Scientist: I want to know what makes a binder better against this target, the protein component of ribonuclease P from a gammaproteobacterium, possibly just one domain of it: MERPVPGQGYGFPRSHRLASPVEFRFVFEDACRSSDSWLTVLARPNSLAHPRLGLALSRKQIRKAVDRNRIKRLVRESFRLRQAQLGTIDYVVMARTPATSVNSAVLLRALEKHWLILTRRCSGSSSP
The starting binder is a 73-residue minibinder: EEEEEENESWSELEDLRIMAEVVLEMAAEIARVAAEADDEEGREEIREVFEVLMEFAAELLRKILKALEEELQ

Modelled complex:
């Protein structure tokens, strides 16, 4: 009884990505923020039927492509697996330099905590 | 207490710096695309994106300056 949903497929489709300056600015202007030593995640409710994810990884601060690509893969996979629980919210994940030296399991647990905090904060702000 | 508050302020400044650096990387990519634009629709779209980038960069710079001013007082 399963059917494809427009804009939602397997992996991480283009419709679920934030890549343009307009999209990053949208989130940055009025975001809920969750931060730790490795990551900062910004979240802002959108008007779509699904979440979107953008990554802000500075090449100046995280100079090695292998380090940036590792972080991108971890974040995208976590987002992909959690899409049904992330709401109609745009997320921007920023990685700090220490994220390059922390093991993947710790980084994933930090991400899971940020998703939980932000989905609650942004979803709760839609009442009264 | 004071050390935690100062660390939080520097954390926000670092986040602003990261976003500003990403915006500059986008500007460099736009410049590369602009060198290849062949038609008026492409050039107009590039100009619109560049204007958004400049406005966003200005917002980030204002926030960075405000954060630095508060830290140096």
């Amino acid at each position: 009884m399963e059917r494809p949903v427009p804009g939602q497929g397997y992996g991480f489709p283009r419709s679920h990505r934030l890549a343009s300056p307009v999209e990053f600015r949208f989130v940055f202007e009025d975001a809920c923020r969750s931060s730790d030593s490795w990551l900062t995640v910004l979240a802002r409710p959108n008007s779509l039927a699904h979440p979107r994810l953008g990554l802000a990884l500075s090449r100046k601060q995280i100079r090695k492509a292998v380090d940036r690509n590792r972080i991108k893969r971890l974040v995208r996979e976590s987002f992909r697996l959690r899409q049904a629980q992330l709401g109609t919210i745009d997320y921007v994940v920023m990685a700090r330099t220490p994220a390059t030296s922390v093991n993947s399991a710790v980084l994933l647990r930090a991400l899971e905590k940020h998703w939980l905090i932000l989905t609650r904060r942004c979803s709760g702000s839609s009442s009264p | 207490e004071e050390e935690e508050e100062e660390n939080e302020s520097w954390s926000e400044l670092e986040d602003l710096r990261i976003m500003a650096e990403v915006v500059l990387e986008m500007a460099a990519e736009i410049a590369r695309v602009a060198a290849e634009a062949d038609d008026e629709e492409g050039r107009e779209e590039i100009r619109e994106v560049f204007e958004v980038l400049m406005e966003f960069a200005a917002e980030l710079l204002r926030k960075i300056l405000k954060a630095l001013e508060e830290e140096l007082q």
How does it sit?

Colleague: Two binder helices lie against the target. On helix 1, Glu8, Glu14 and Asp15 form salt bridges with the target's Arg33 and Arg96, Met19 packs on its Phe24, Phe28 and Met94, and Glu21 and Glu25 reach its loop at Ser58 to Gln61. Helix 2 sets Val49, Val52 and Leu53 on the target's Pro21, Glu55 and Glu59 against Arg25, and Phe56 on Phe24, Arg25 and Phe28. Bear in mind that the poses and outcomes here all come from a structure prediction model; no assay has measured any of them.

Scientist: Take M19H with F56A. Met19 and Phe56 both pack on the target's Phe24 and Phe28, Met19 also on Met94 and Phe56 on Arg25. Does the pair improve, impair or maintain binding?

Colleague: It likely impairs it, with a large predicted loss. The model can't settle on a pose, so there are no new contacts to read. Histidine is more polar than methionine and alanine far smaller than phenylalanine, so lost greasy contact is a plausible cause, but the swaps aren't separated. The incumbent stays.

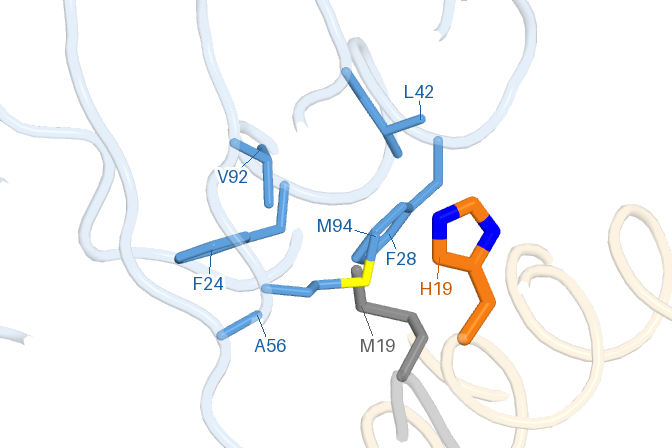
M19H, with the old side chain in gray, the new one in orange, and target residues including Phe24, Phe28 and Met94 in blue. Here and below, any dashes link polar atoms that lie close in one sampled model; the text counts only contacts that most of the models share.

Scientist: True or false: relative to the incumbent, M19F plus E55R would favor binding. Met19 has the contacts we just covered, and Glu55, on helix 2, forms a salt bridge with the target's Arg25.

Colleague: False; the prediction is that it disfavors binding. Phe19 keeps the old contacts and adds the target's Leu42 and Val92, while Arg55 hardly meets Arg25. Two positive charges facing each other may outweigh the extra packing, though the pair can't prove it. The incumbent is unchanged.

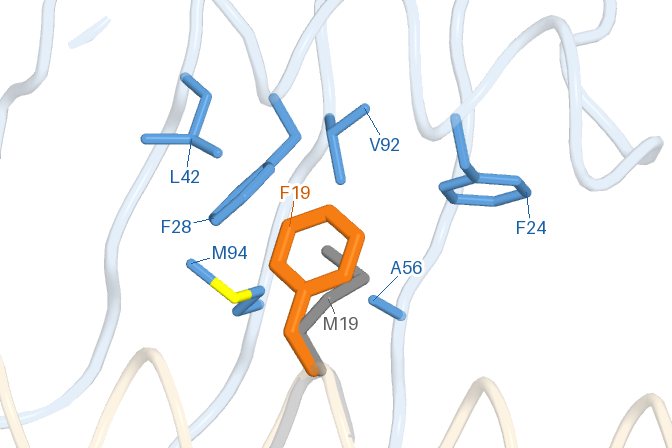
M19F beside the target's Phe24, Phe28, Leu42, Val92 and Met94.

Scientist: Is the S11G variant an upgrade or a downgrade? Ser11, on helix 1, hydrogen-bonds to the target's Arg33 and Arg96.

Colleague: Neither; it's predicted to be a sideways move. Gly11 has no side chain to offer and loses both hydrogen bonds, which suggests they add little here. The incumbent keeps Ser11.

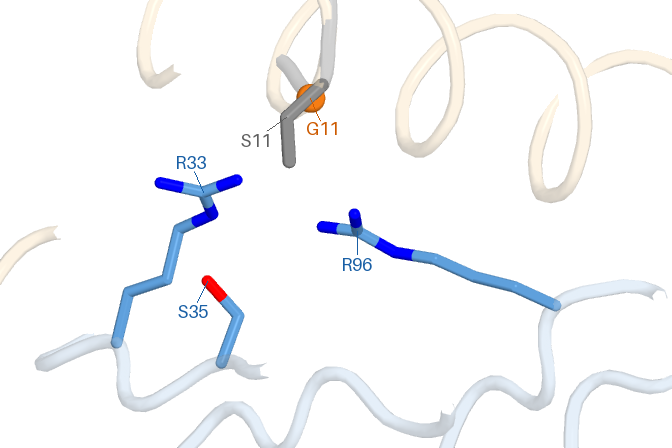
S11G near the target's Arg33, Ser35 and Arg96.

Scientist: What happens to binding with L53R and F56D together? On helix 2, Leu53 packs on the target's Pro21, and Phe56 on Phe24, Arg25 and Phe28.

Colleague: It likely stays put, by the model's estimate. Arg53 makes little of Pro21, and Asp56 now rests on the target's Val22. Val49 and Val52 let go of Pro21, but Ala57 picks it up, and Glu59 and Leu60 pack on Arg25. Those new neighbors may offset the losses, though the contacts don't fully explain it. Neither swap is kept.

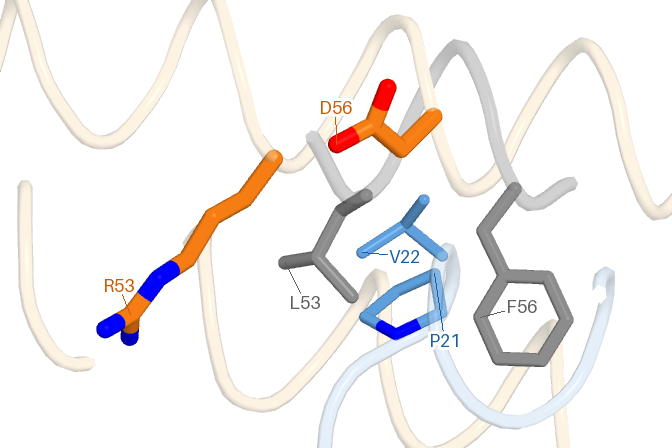
L53R and F56D near the target's Pro21 and Val22, with the old binder laid onto the new pose.

Scientist: Hypothetically, would E25D with F56M make the binder better or worse? Glu25, on helix 1, packs on the target's Arg59 and hydrogen-bonds to its backbone. Phe56 is as before.

Colleague: Better, according to the prediction. Asp25 keeps both Arg59 contacts, and Met56 holds the old three residues and adds Pro21. Lys63 gains a hydrogen bond to the backbone of Phe28, while Leu16 and Leu60 lose their packing there. Perhaps flexible methionine fits this greasy patch more easily than a rigid ring, but the credit is shared. Both swaps carry forward.

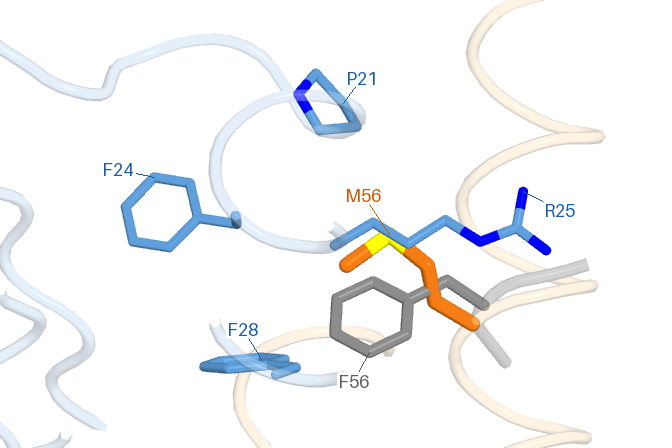
F56M against the target's Pro21, Phe24, Arg25 and Phe28.

Scientist: Estimate what D25A does to the new incumbent, where Asp25 packs on the target's Arg59 and hydrogen-bonds to its backbone.

Colleague: It likely impairs binding, a plain predicted loss. Ala25 has no steady contact, and farther up helix 1, Glu8 loses its salt bridge with Arg33 and Glu12 its packing there. Alanine has no carboxylate to hydrogen-bond with, and as the only swap here, it carries the blame. Asp25 stays.

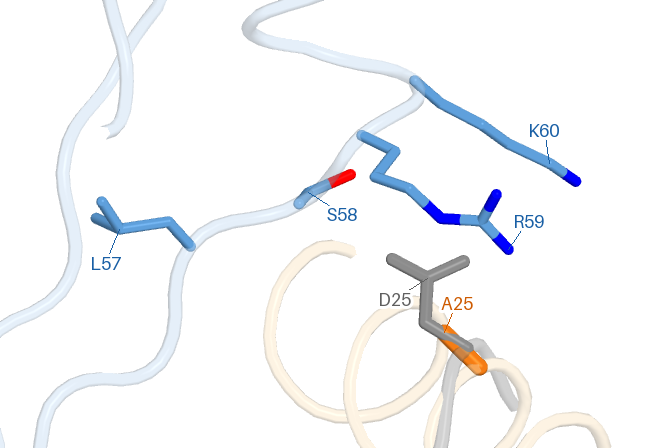
D25A near the target's Leu57, Ser58, Arg59 and Lys60.

Scientist: True or false: L60K would favor binding. Leu60, on helix 2, only grazes the target's Phe28.

Colleague: False; it's expected to disfavor binding. Lys60 does gain a hydrogen bond to the backbone of Phe28, but Lys63 loses its own bonds to the backbones of Phe28 and Glu29, and Glu59 its salt bridge with Arg25. The new lysine seems to replace good contacts rather than add to them. Leu60 stays.

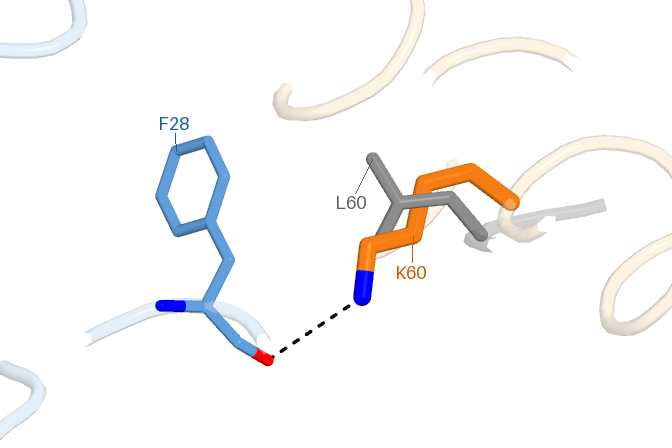
L60K near the target's Phe28.

Scientist: Upgrade or downgrade: D25W with M56Y? Asp25 holds the target's Arg59, and Met56 packs on Pro21, Phe24, Arg25 and Phe28.

Colleague: A downgrade, and a large one in the prediction. No dependable pose comes out, so the contacts can't be compared. Tryptophan gives up the acid at 25, which D25A suggests matters; what Tyr56 contributes remains open. The incumbent holds.

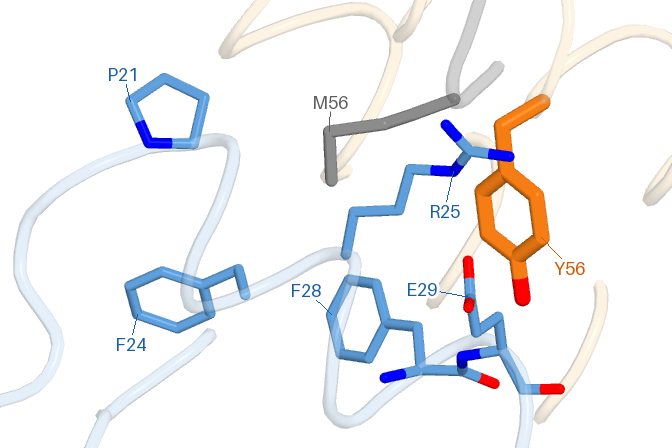
M56Y near the target's Pro21, Phe24, Arg25, Phe28 and Glu29.

Scientist: What happens to binding with S11D and I18D? Both sit on helix 1: Ser11 hydrogen-bonds to the target's Arg96, and Ile18 packs on Gln61.

Colleague: It likely goes down, far down by the model's reckoning, and the binder's placement becomes uncertain. An acid at 11 should suit nearby arginines, so I'd suspect the charge replacing greasy Ile18, but the pair doesn't isolate it. Neither swap is adopted.

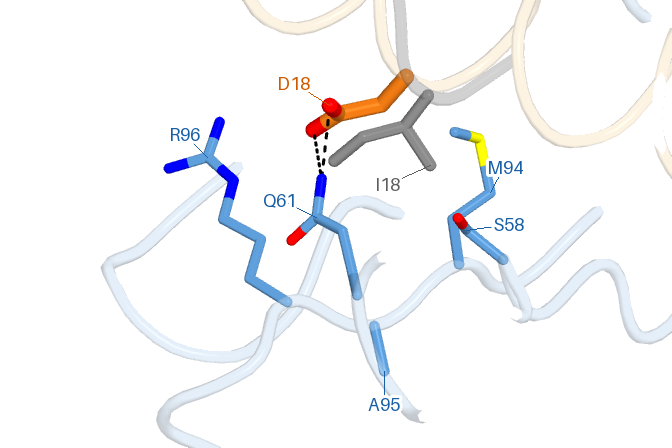
I18D near the target's Ser58, Gln61, Met94, Ala95 and Arg96.

Scientist: Would E21P make this binder better or worse? Glu21, mid-helix 1, hydrogen-bonds to the target's Ser58 and Gln61 and packs on Lys60.

Colleague: Worse, by a wide predicted margin. The model loses its grip on the pose. Proline disrupts the middle of a helix and also lacks glutamate's charge, so either could be behind it. Glu21 stays.

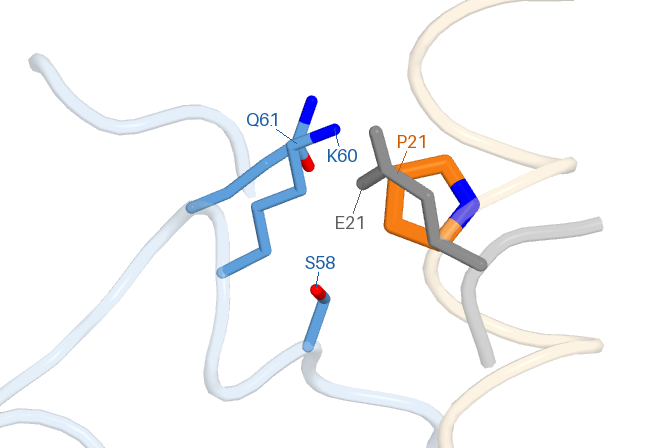
E21P near the target's Ser58, Lys60 and Gln61.

Scientist: Does M26I with E59Q improve, impair or maintain binding? Met26, on helix 1, packs on the target's Phe24; Glu59, on helix 2, forms a salt bridge with Arg25.

Colleague: It likely impairs it, and the predicted drop is large. Neither Ile26 nor Gln59 keeps a steady contact. Glutamine has no charge to pair with Arg25, and isoleucine is a stubbier shape than methionine, but the blame can't be divided. The incumbent stands.

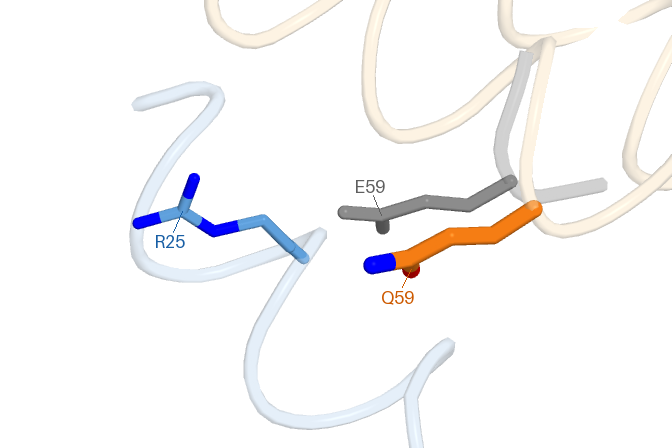
E59Q near the target's Arg25.

Scientist: True or false: V49N would favor binding relative to the incumbent. Val49, on helix 2, packs on the target's Pro21.

Colleague: True, the model predicts. Asn49 still packs on Pro21, and Val52 adds Arg25. Yet Glu59 loses its salt bridge with Arg25, Lys63 its bond to the Glu29 backbone, and Glu12 its packing on Arg33. The contacts don't explain the gain; they show only that a polar side chain is tolerated against Pro21. V49N joins the incumbent.

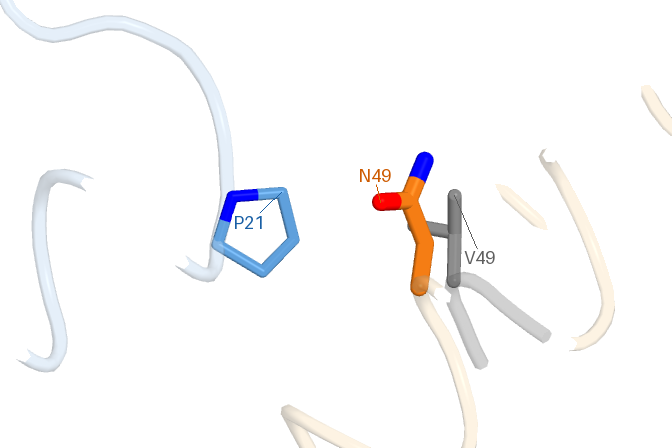
V49N against the target's Pro21.

Scientist: Is E14L with K63R an upgrade or a downgrade? Glu14, on helix 1, now just packs on the target's Arg96, and Lys63, on helix 2, hydrogen-bonds to the backbone of Phe28.

Colleague: An upgrade, in the prediction. Leu14 still packs on Arg96, Arg63 keeps the bond to Phe28, and Ser11 adds a hydrogen bond from its own backbone to Arg96. Leucine can probably rest on the carbon-rich part of arginine's side chain, but the two swaps share the credit. Both carry forward.

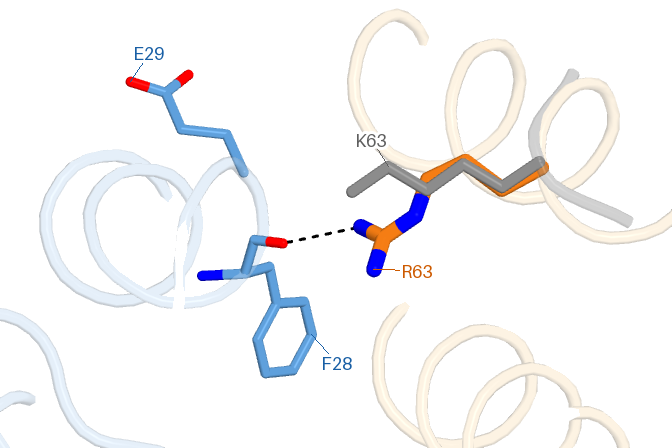
K63R near the target's Phe28 and Glu29.

Scientist: What happens with M26F and I30Y? On helix 1, Met26 now packs on the target's Pro21, which Ile30 scarcely reaches.

Colleague: Binding likely stays put, as modelled. Phe26 moves to Phe24, Tyr30 takes over Pro21, and Val23 gains Phe28. The added aromatic contact seems mostly to trade one partner for another. The incumbent keeps Met26 and Ile30.

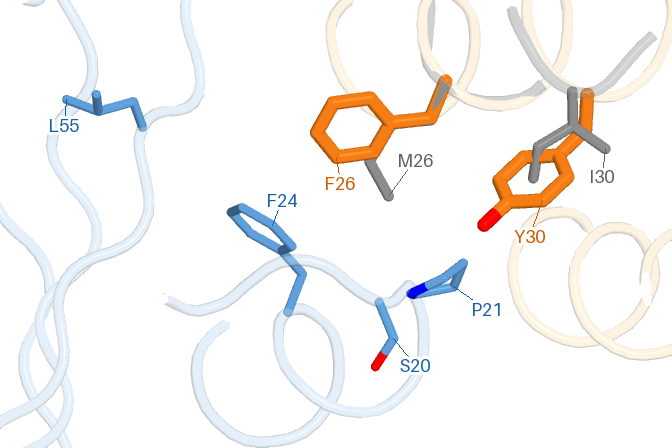
M26F and I30Y near the target's Ser20, Pro21, Phe24 and Leu55.

Scientist: Hypothetically, is the binder better or worse with E21K and L60K? Glu21 hydrogen-bonds to the target's Ser58 and Gln61 and packs on Ser58 and Lys60; the binder's Leu60 has no steady contact.

Colleague: Worse, and the predicted fall is large. The pose is too uncertain to interpret. Lys21 would bring a positive charge toward the target's own Lys60, a likely repulsion, and L60K already lost alone in an earlier background. Their shares can't be separated. Both swaps are dropped.

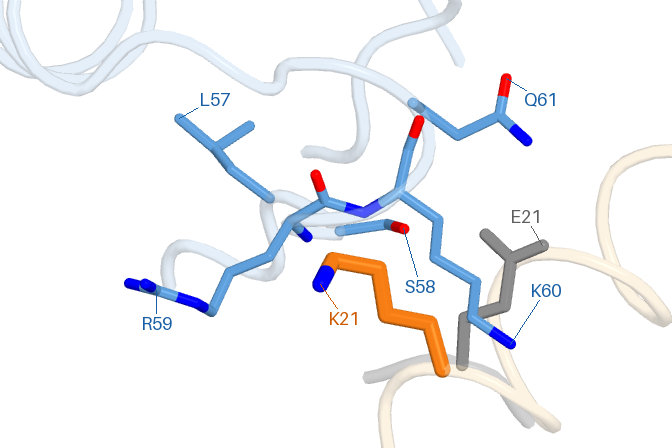
E21K, laid onto the earlier design's pose, near the target's Leu57, Ser58, Arg59, Lys60 and Gln61.

Scientist: Estimate the effect of E12L. Glu12, on helix 1, just brushes the target's Arg33.

Colleague: It likely maintains binding, on the model's estimate. Leu12 packs on Arg33, but gives up a negative charge near a positive one, so the two effects may cancel. Glu12 stays.

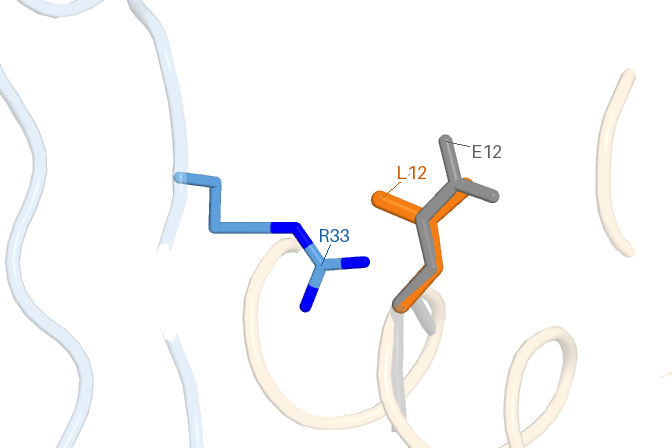
E12L near the target's Arg33.

Scientist: Which design comes out on top, then?

Colleague: The incumbent carrying E14L, E25D, V49N, F56M and K63R, which is predicted to bind far better than the start: EEEEEENESWSELLDLRIMAEVVLDMAAEIARVAAEADDEEGREEIRENFEVLMEMAAELLRRILKALEEELQ

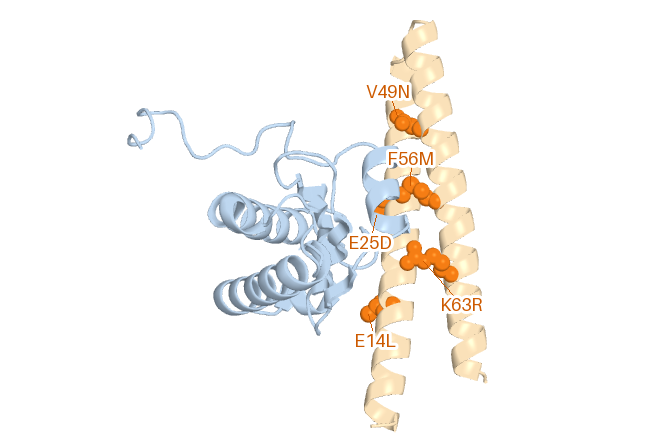
The whole final complex, with the target in pale blue, the binder in pale orange, and the side chains that differ from the start as orange spheres.

Scientist: So what does this target want from a binder?

Colleague: The predictions favor acids on helix 1 where the target is basic or polar. Asp25 should stay acidic, since alanine alone costs binding. Glu21 faces Ser58, Lys60 and Gln61; proline there is strongly disfavored, and lysine fails too, though alongside L60K. Glu8 and Asp15 pair with Arg33 and Arg96 in the final pose, but were never swapped. Position 14 seems to accept leucine on Arg96, while 11 and 12 tolerate single changes.

For the greasy patch around Pro21, Phe24, Phe28 and Met94, flexible nonpolar side chains look best: Met19, Met26 and Met56, with Ile18 beside them. Most evidence there comes from paired swaps, so it's suggestive, and the neutral result with Asp56 warns against a strict rule.

On helix 2, asparagine at 49 helps by itself. Keep Leu60, because lysine there hurts alone, and a basic residue at 63 to reach the Phe28 backbone. Glu55 suits Arg25, and arginine there is best avoided, though its test included M19F. Glu59 is less certain: its salt bridge disappears in the V49N variant, which still improves.